Nanobody edits against a FlgD/Vpr Ig-like domain

How does a binder grip a surface where greasy and polar groups lie side by side? The target, a FlgD/Vpr Ig-like domain-containing protein from the FCB group, offers strands mixing aromatic rings and valine with glutamines, beside a hydrophobic loop and an arginine. Covering nonpolar groups releases water, but buried polar groups need new partners. All structures and outcomes here are computed, not measured.

Target sequence: MAAKIAAAQPESAFLYPAAPNPFNSSVQIRFGLPSETSVELSVYNVLGQRVRVLPNQLRPAGIHRVPWDGLNDAGLSAASGVYFVQISTPTWQAVRKIALIR

Starting nanobody: QVQLVESGGGSVQAGGSLRLSCAASGKTSSIYSYGWFRQAPGKEREGVAALNRDLDLTYYADSVKGRFTVSLDNAKNTVYLQMNSLKPEDTALYYCAASRKNVFRWYEAEAYDYWGQGTQVTVSA

Co-folded model of the target and the binder:
Amino acid sequence: MAAKIAAAQPESAFLYPAAPNPFNSSVQIRFGLPSETSVELSVYNVLGQRVRVLPNQLRPAGIHRVPWDGLNDAGLSAASGVYFVQISTPTWQAVRKIALIR
Amino acid sequence: QVQLVESGGGSVQAGGSLRLSCAASGKTSSIYSYGWFRQAPGKEREGVAALNRDLDLTYYADSVKGRFTVSLDNAKNTVYLQMNSLKPEDTALYYCAASRKNVFRWYEAEAYDYWGQGTQVTVSA
């Protein structure tokens, strides 16, 4: 019988595939942190324009889930298309491509 | 620990072409984005073109779209700027820049960690 896998702290920072992808209303951004660190999540379109930013936020070690509701910084719906989610910490960054289909 | 060396500048008449090269050396595996900037005398440095190594994204200033092409040869760690249909307004010192992060606000010089010394491009009427 396999032991139950507890919510283990990750050994390294990692940005998991977003789900659902494509999405039509909300997408979950999942990432792992090996230690407490400040995190910024930003969403860019293919022109490099920032569509949405979540404020810099201190997060503990572990697995995190953050939704994006498909709204820009002004609270308006983003258009259907391809977007890039970038996570940044002082020591690490990663990017995932996502698709919004309305 | 990353060095960038530009080459390929020179003088050309309007309508001509030049290809700039930027050879990267050192810890180049840590570079995710490259950019080309330029500065004409008496003007602010401005972004010209940029690319992300792994995201299939390229960016151009409106003033150069359709005339300039940025590309990367990963095997040689060399980024190129092909400049066609050159105009006197393109006269400037051209800089190569590189970043340890994927850069989306590509025109912001502050996003880039490493800079070359520049290569002069002069376009005569």

Numbering runs sequentially along each chain, not by an antibody scheme. Edited residues always belong to the binder, whose positions 52 to 59 lie in CDR2 and 100 to 111 in CDR3. The starting design is the first running best.

Step 1. What happens with isoleucine in place of Leu55, which rests on the target's Val95, and glycine in place of Ala111, which has no steady contact? Result: The pair is predicted to weaken binding greatly, and no reliable pose emerges. Isoleucine branches nearer the backbone and may fit poorly, or glycine may loosen CDR3.

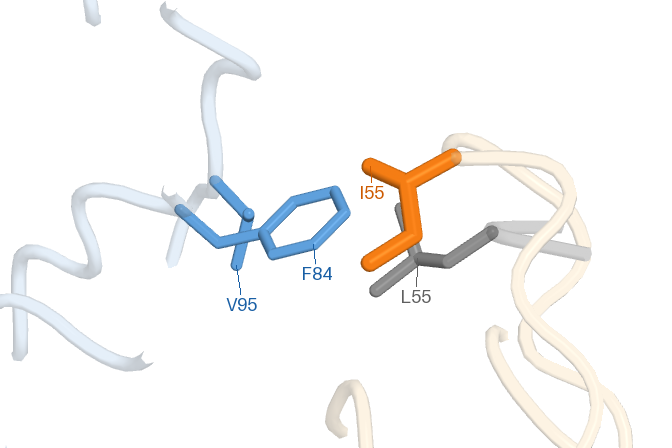
Isoleucine in place of Leu55 near the target's Phe84 and Val95, with the old side chain gray, the new one orange and target residues blue. These views use one predicted model apiece and draw its polar contacts as dashes; the text follows the consensus of the predictions, so the two can differ.

Step 2. Asn102 hydrogen-bonds to the target's Gln93, bonds through backbone to Gln86 and touches Val95, while Tyr107 has no steady partner. What about tryptophan in place of Asn102 and arginine in place of Tyr107? Result: Predicted binding is essentially unchanged, so neither edit is kept. Trp102 makes backbone hydrogen bonds with Gln86 and Gln93 and lies against Gln93 and Val95. Arg107 finds no partner, and the binder's Arg105 meets the target's Tyr44. The new packing may merely offset what is lost.

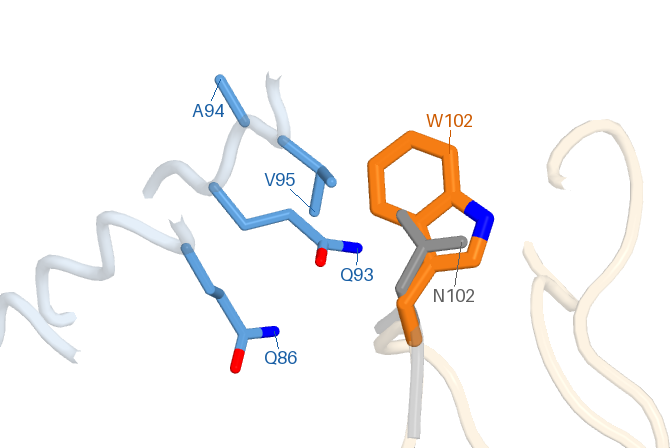
Tryptophan in place of Asn102, with the target's Gln86, Gln93, Ala94 and Val95.

Step 3. Tyr59 covers the target's loop at Leu47 and Gly48, and Ala109 makes no lasting contact. How does the design fare with isoleucine in place of Tyr59 and proline in place of Ala109? Result: The edits are predicted to weaken binding sharply, leaving the pose uncertain. Proline restricts the backbone and could distort CDR3, though its effect is not isolated.

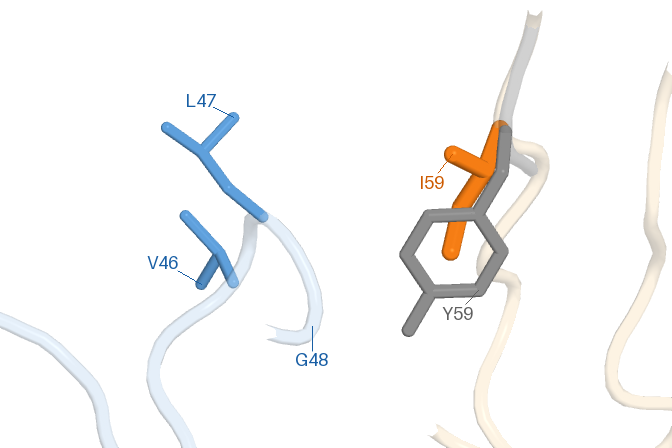
Isoleucine in place of Tyr59, overlaid on the earlier pose beside the target's Val46, Leu47 and Gly48.

Step 4. What follows from tryptophan in place of Asn102, next to the target's Gln86, Gln93 and Val95, with aspartate in place of Glu108, which has no steady contact? Result: This combination is predicted to weaken binding. Trp102 touches Gln93 and Val95 and keeps the backbone bond to Gln86, but forms none with Gln93. Asp108 remains unpaired, so any influence it has is probably indirect, through loop shape.

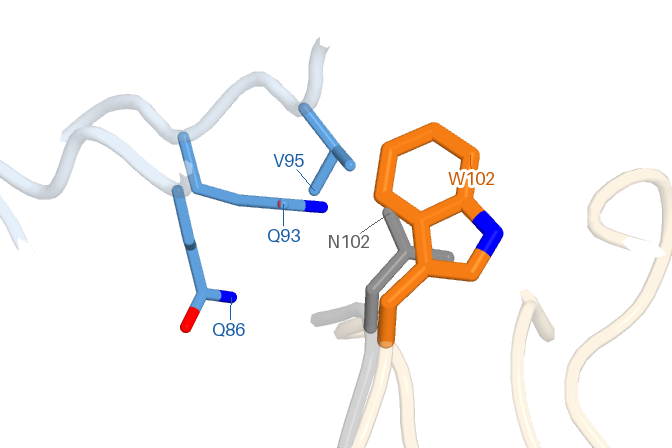
Tryptophan in place of Asn102, with the target's Gln86, Gln93 and Val95.

Step 5. Tyr59 lies on the target's Leu47 and Gly48, and Arg105 sits near the like-charged target residue Arg50. What do glutamine in place of Tyr59 and aspartate in place of Arg105 do? Result: Together they are predicted to weaken binding greatly, with no dependable pose. Reversing the charge looks attractive on paper, but polar glutamine may be a poor cover for leucine, and either edit could be responsible.

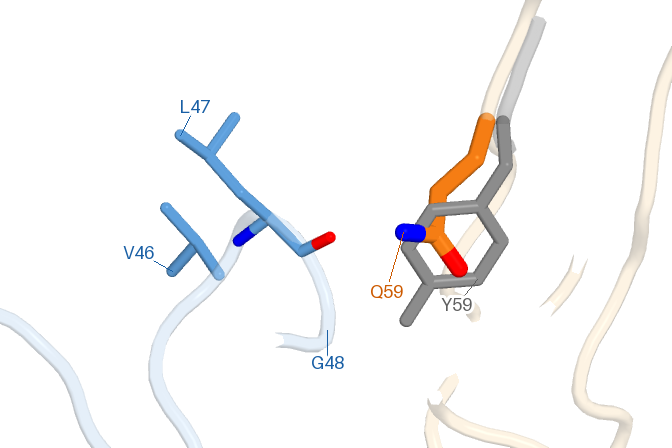
Glutamine in place of Tyr59, with the target's Val46, Leu47 and Gly48.

Step 6. Leu57 touches the target's Phe84, while Phe104 nestles among Tyr44, Gly48, Phe84, Gln86 and Val95. What is the effect of valine in place of Leu57 and tyrosine in place of Phe104? Result: The change is predicted to weaken binding severely, and the binder has no clear placement. Valine may fall short of Phe84, and the added hydroxyl may disturb the ring's fit.

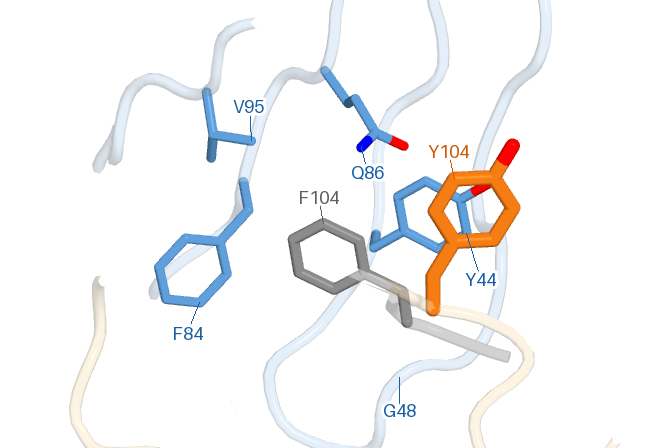
Tyrosine in place of Phe104, overlaid on the earlier pose among the target's Tyr44, Gly48, Phe84, Gln86 and Val95.

Step 7. Asn52 has no steady target contact, and Asn102 meets the target's Gln86, Gln93 and Val95. What comes of leucine in place of Asn52 and tryptophan in place of Asn102? Result: The pair is predicted to strengthen binding and becomes the running best. Trp102 packs against Gln93 and Val95, with backbone bonds to Gln86 and Gln93. The binder's Tyr59 gains a hydrogen bond to the Val46 backbone, and its Arg100 a backbone bond to Gln93. Leu52 makes no steady contact, but since tryptophan brought no gain in steps 2 and 4, leucine may help by settling the binder's loops.

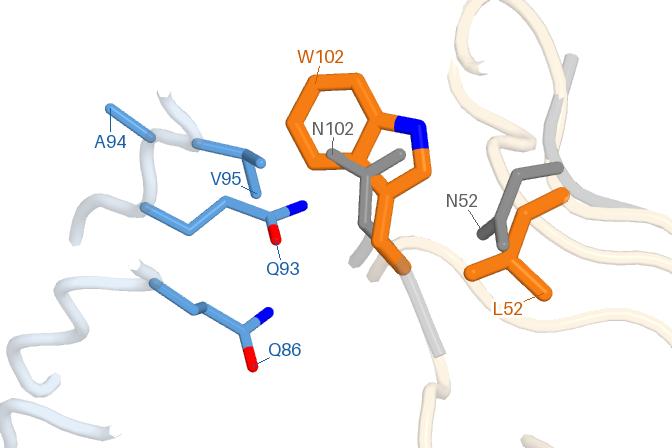
Leucine in place of Asn52 and tryptophan in place of Asn102, with the target's Gln86, Gln93, Ala94 and Val95.

Step 8. Leu57 rests on the target's Phe84, and Tyr59 now bonds to Val46 while covering it, Leu47 and Gly48. What about tyrosine in place of Leu57 and isoleucine in place of Tyr59? Result: The exchange is predicted to weaken binding. Tyr57 bonds to the backbone of Val46 and Gly48 and touches Val46 and Phe84, while Ile59 reaches only Leu47. The new hydrogen bonds may not repay the cost of desolvating and accommodating a larger, polar side chain.

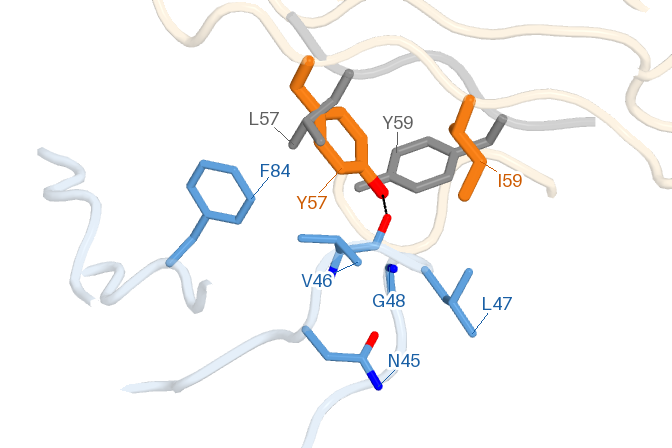
Tyrosine in place of Leu57 and isoleucine in place of Tyr59, with the target's Asn45, Val46, Leu47, Gly48 and Phe84.

Step 9. What if arginine stands in place of Tyr59, on the target's loop from Val46 to Gly48, and isoleucine in place of Lys101, which leans on Gln93? Result: The edits are predicted to weaken binding greatly, and no trustworthy pose remains. Plausibly a charge suits the greasy loop badly, or isoleucine is a poor neighbour for glutamine.

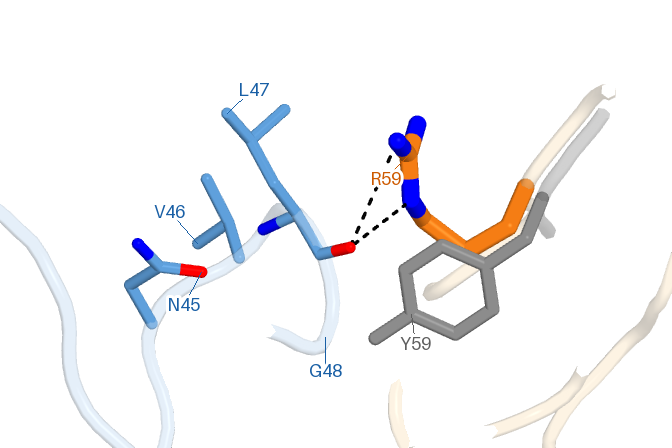
Arginine in place of Tyr59, with the target's Asn45, Val46, Leu47 and Gly48.

Step 10. Leu55 touches the target's Val95, and Phe104 contacts Tyr44, Phe84, Gln86 and Val95. How do isoleucine in place of Leu55 and isoleucine in place of Phe104 fare? Result: They are predicted to weaken binding drastically, with the pose unresolved. Both positions stay hydrophobic, which suggests that shape matters too.

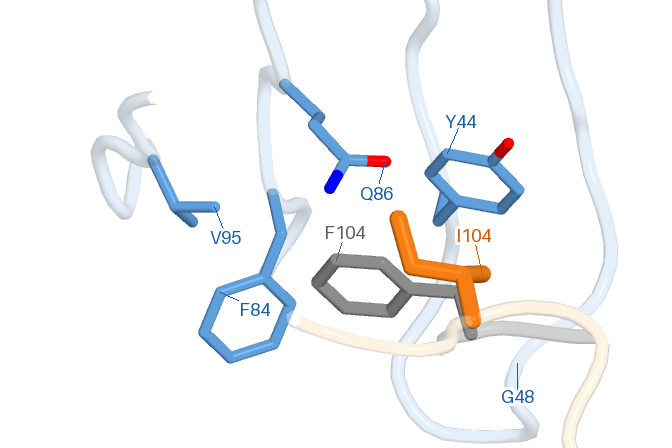
Isoleucine in place of Phe104, overlaid on the earlier pose among the target's Tyr44, Gly48, Phe84, Gln86 and Val95.

Step 11. Leu57 and Phe104 share the target's Phe84, and Phe104 also meets Tyr44, Gln86 and Val95. What happens with tyrosine in place of each? Result: The double edit is predicted to weaken binding. Tyr57 touches Val46 and Phe84. Tyr104 lies on Tyr44, Gly48 and Phe84 and hydrogen-bonds to Gln86, but leaves Val95. The binder's Leu52 reaches Phe84 and its Leu55 reaches Arg96 and Lys97, while Tyr59 loses Leu47 and Gly48, and Arg100 loses Gln93. The binder appears to shift into a less favorable seat.

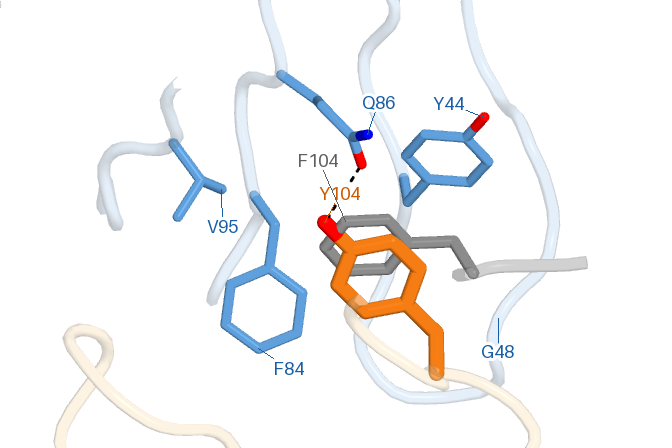
Tyrosine in place of Phe104, with the target's Tyr44, Gly48, Phe84, Gln86 and Val95.

Step 12. Trp102 spans the target's Gln86, Gln93 and Val95, and Phe104 fills the patch by Tyr44 and Phe84. What do tyrosine in place of Trp102 and arginine in place of Phe104 bring? Result: The pair is predicted to weaken binding greatly, and no convincing pose is found. Burying a charge among aromatic rings, near the target's Arg50, is a likely cost.

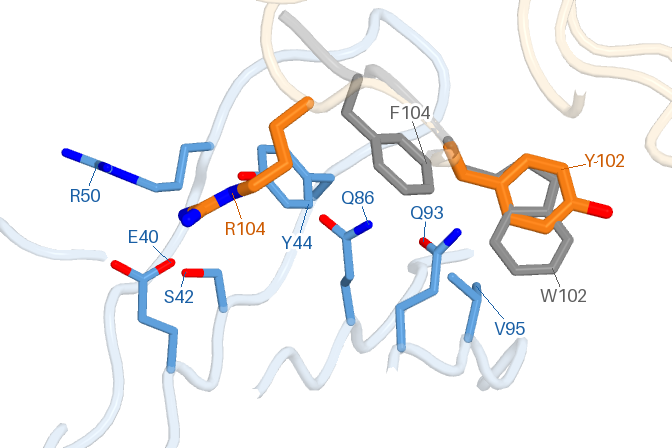
Tyrosine in place of Trp102 and arginine in place of Phe104, overlaid on the earlier pose with the target's Glu40, Ser42, Tyr44, Arg50, Gln86, Gln93 and Val95.

Step 13. Leu55 and Phe104 both touch the target's Val95. What about methionine in place of Leu55 with arginine in place of Phe104? Result: This too is predicted to weaken binding sharply, without a settled pose. Arg104 is common to this step and the previous one, making it the likelier cause, though it is never tested alone.

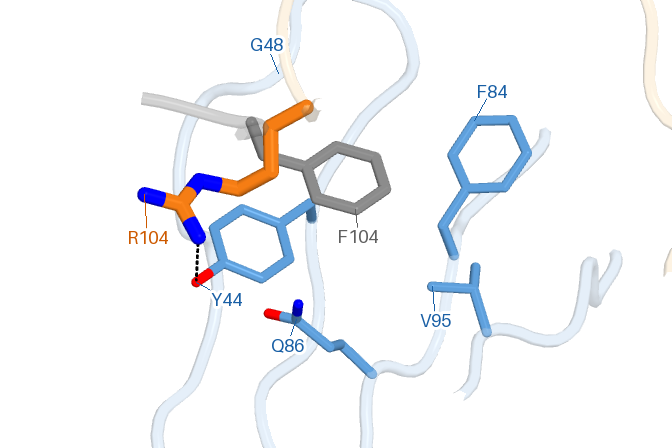
Arginine in place of Phe104, with the target's Tyr44, Gly48, Phe84, Gln86 and Val95.

Step 14. Tyr59 bonds to the target's Val46 and covers the loop through Gly48, while Lys101 leans on Gln93. What follows from isoleucine in place of Tyr59 and arginine in place of Lys101? Result: The edits are predicted to strengthen binding, and both enter the running best. Ile59 touches only Leu47, and Arg101 lies against Gln93 as lysine did. These contacts do not explain the gain. Arginine's flat guanidinium may suit the glutamine amide, and steps 3 and 8 suggest that Ile59 depends on its accompanying edit.

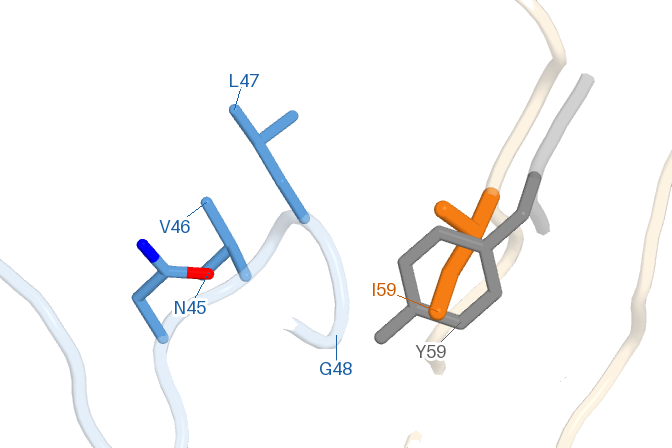
Isoleucine in place of Tyr59, with the target's Asn45, Val46, Leu47 and Gly48.

Step 15. Ile59 touches the target's Leu47, and Phe104 contacts Tyr44, Phe84, Gln86 and Val95. What is the effect of valine in place of Ile59 and methionine in place of Phe104? Result: They are predicted to weaken binding greatly. Val59 only grazes Val46, and Met104 misses Val95. The binder's Arg105 gains Tyr44, but Arg100 loses its bond to Gln93 and Trp102 leaves Ala94. The slimmer side chains probably underfill the interface.

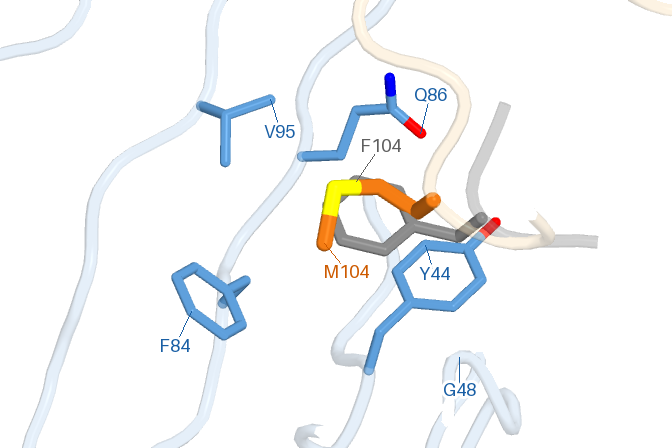
Methionine in place of Phe104, with the target's Tyr44, Gly48, Phe84, Gln86 and Val95.

Step 16. Phe104 sits by the target's Tyr44 and Phe84, whereas Trp106 just brushes Leu47. How does the design fare with valine in place of Phe104 and isoleucine in place of Trp106? Result: The change is predicted to weaken binding severely, leaving no credible pose. Valine probably cannot span the patch, and Trp106 may also support the binder's own loop.

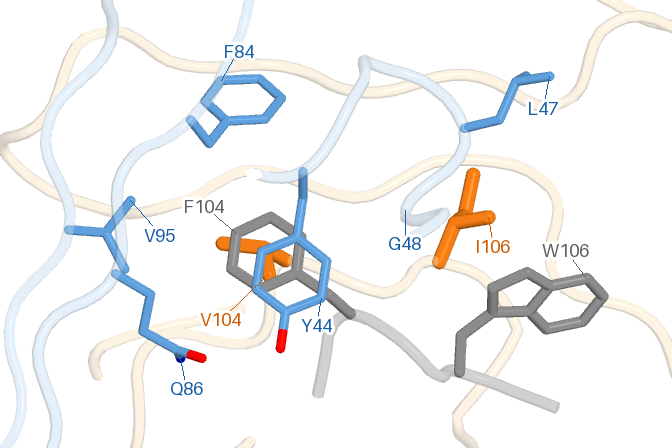
Valine in place of Phe104 and isoleucine in place of Trp106, with the target's Tyr44, Leu47, Gly48, Phe84, Gln86 and Val95.

Step 17. Leu57 touches the target's Val46 and Phe84, and Trp102 covers Gln93, Ala94 and Val95. What comes of tryptophan in place of Leu57 and serine in place of Trp102? Result: The pair is predicted to weaken binding greatly. Trp57 keeps leucine's partners and adds Gly48 and a bond to the Val46 backbone. Ser102 retains the backbone bonds to Gln86 and Gln93 but no packing, and the binder's Arg100 loses Gln93. Backbone bonds alone seem insufficient here, although Trp57 may share the blame.

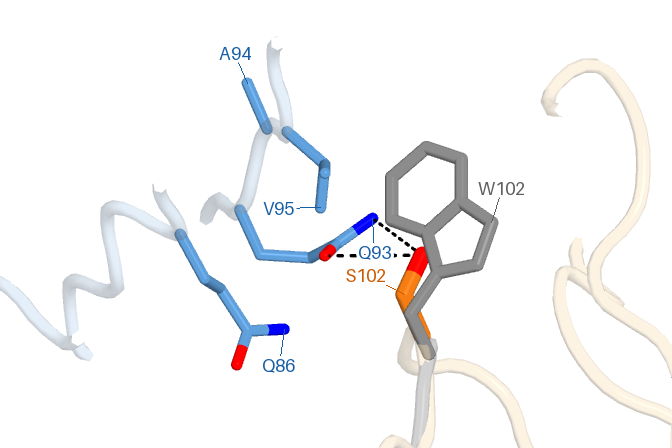
Serine in place of Trp102, with the target's Gln86, Gln93, Ala94 and Val95.

Step 18. What happens with lysine in place of Arg101, beside the target's Gln93, and methionine in place of Phe104, among Tyr44, Phe84, Gln86 and Val95? Result: The edits are predicted to weaken binding sharply. Lys101 still touches Gln93, but Met104 keeps only Tyr44 and Phe84. As in step 15, the binder's Arg105 meets Tyr44 and Arg100 loses its bond, suggesting that a flexible chain seats CDR3 less well than a ring.

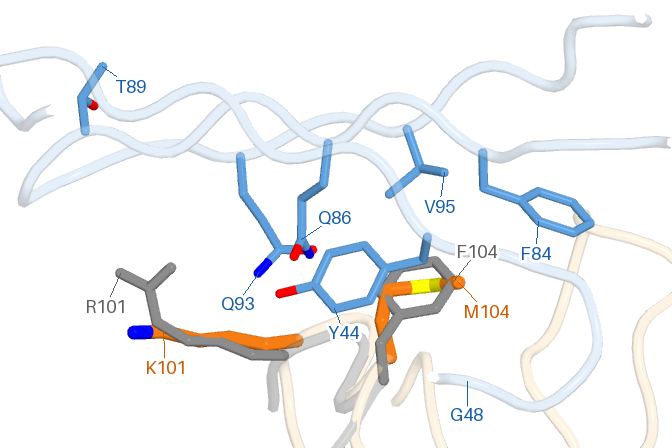
Lysine in place of Arg101 and methionine in place of Phe104, with the target's Tyr44, Gly48, Phe84, Gln86, Thr89, Gln93 and Val95.

Step 19. Arg100 makes a backbone bond with the target's Gln93, and Phe104 contacts Tyr44, Phe84, Gln86 and Val95. What about threonine in place of Arg100 and leucine in place of Phe104? Result: Together they are predicted to weaken binding greatly. Yet both new residues keep the old partners, and the binder's Arg105 gains Tyr44, so the contacts do not account for the loss. Leucine may touch the same groups less snugly than a flat ring.

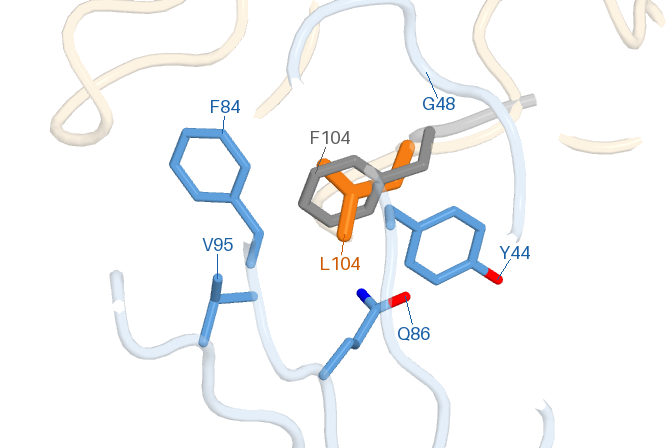
Leucine in place of Phe104, with the target's Tyr44, Gly48, Phe84, Gln86 and Val95.

The best design overall is that of step 14, carrying Leu52, Ile59, Arg101 and Trp102. It is predicted to bind far more strongly than the start, with a confidently modelled interface.

Final nanobody: QVQLVESGGGSVQAGGSLRLSCAASGKTSSIYSYGWFRQAPGKEREGVAALLRDLDLTIYADSVKGRFTVSLDNAKNTVYLQMNSLKPEDTALYYCAASRRWVFRWYEAEAYDYWGQGTQVTVSA

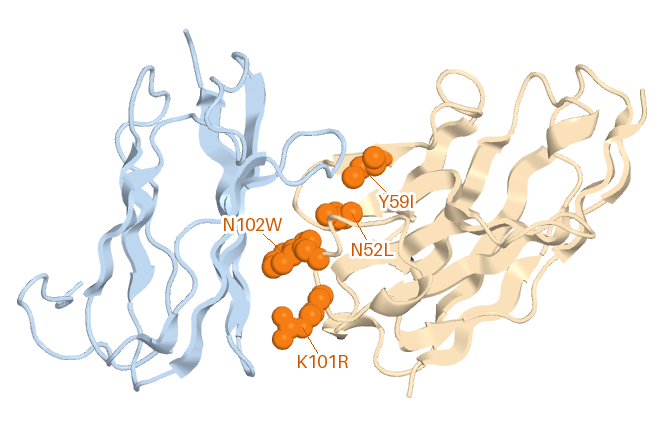
The final complex, with the target pale blue, the binder pale orange and side chains that differ from the start as orange spheres.

What does this target want? The predictions favor phenylalanine at binder position 104, against the target's Tyr44, Phe84, Gln86 and Val95; every variant replacing it fares worse. They favor a broad side chain at 102 over Gln93, Ala94 and Val95, namely tryptophan accompanied by Leu52, with backbone bonds from positions 100 and 102 to the target's glutamines and a long basic residue at 101. In CDR2 they favor leucines at 55 and 57 around Phe84, and a sizeable hydrophobic residue at 59 against Leu47.

They disfavor charged or aliphatic side chains at 104, serine at 102, bulky aromatics at 57, and glutamine, arginine or valine at 59. The binder's Arg105 remains near the target's Arg50, and the only charge reversal tried brings no predicted benefit. Since all edits came in pairs, these preferences are inferences, firmest where different pairings agree.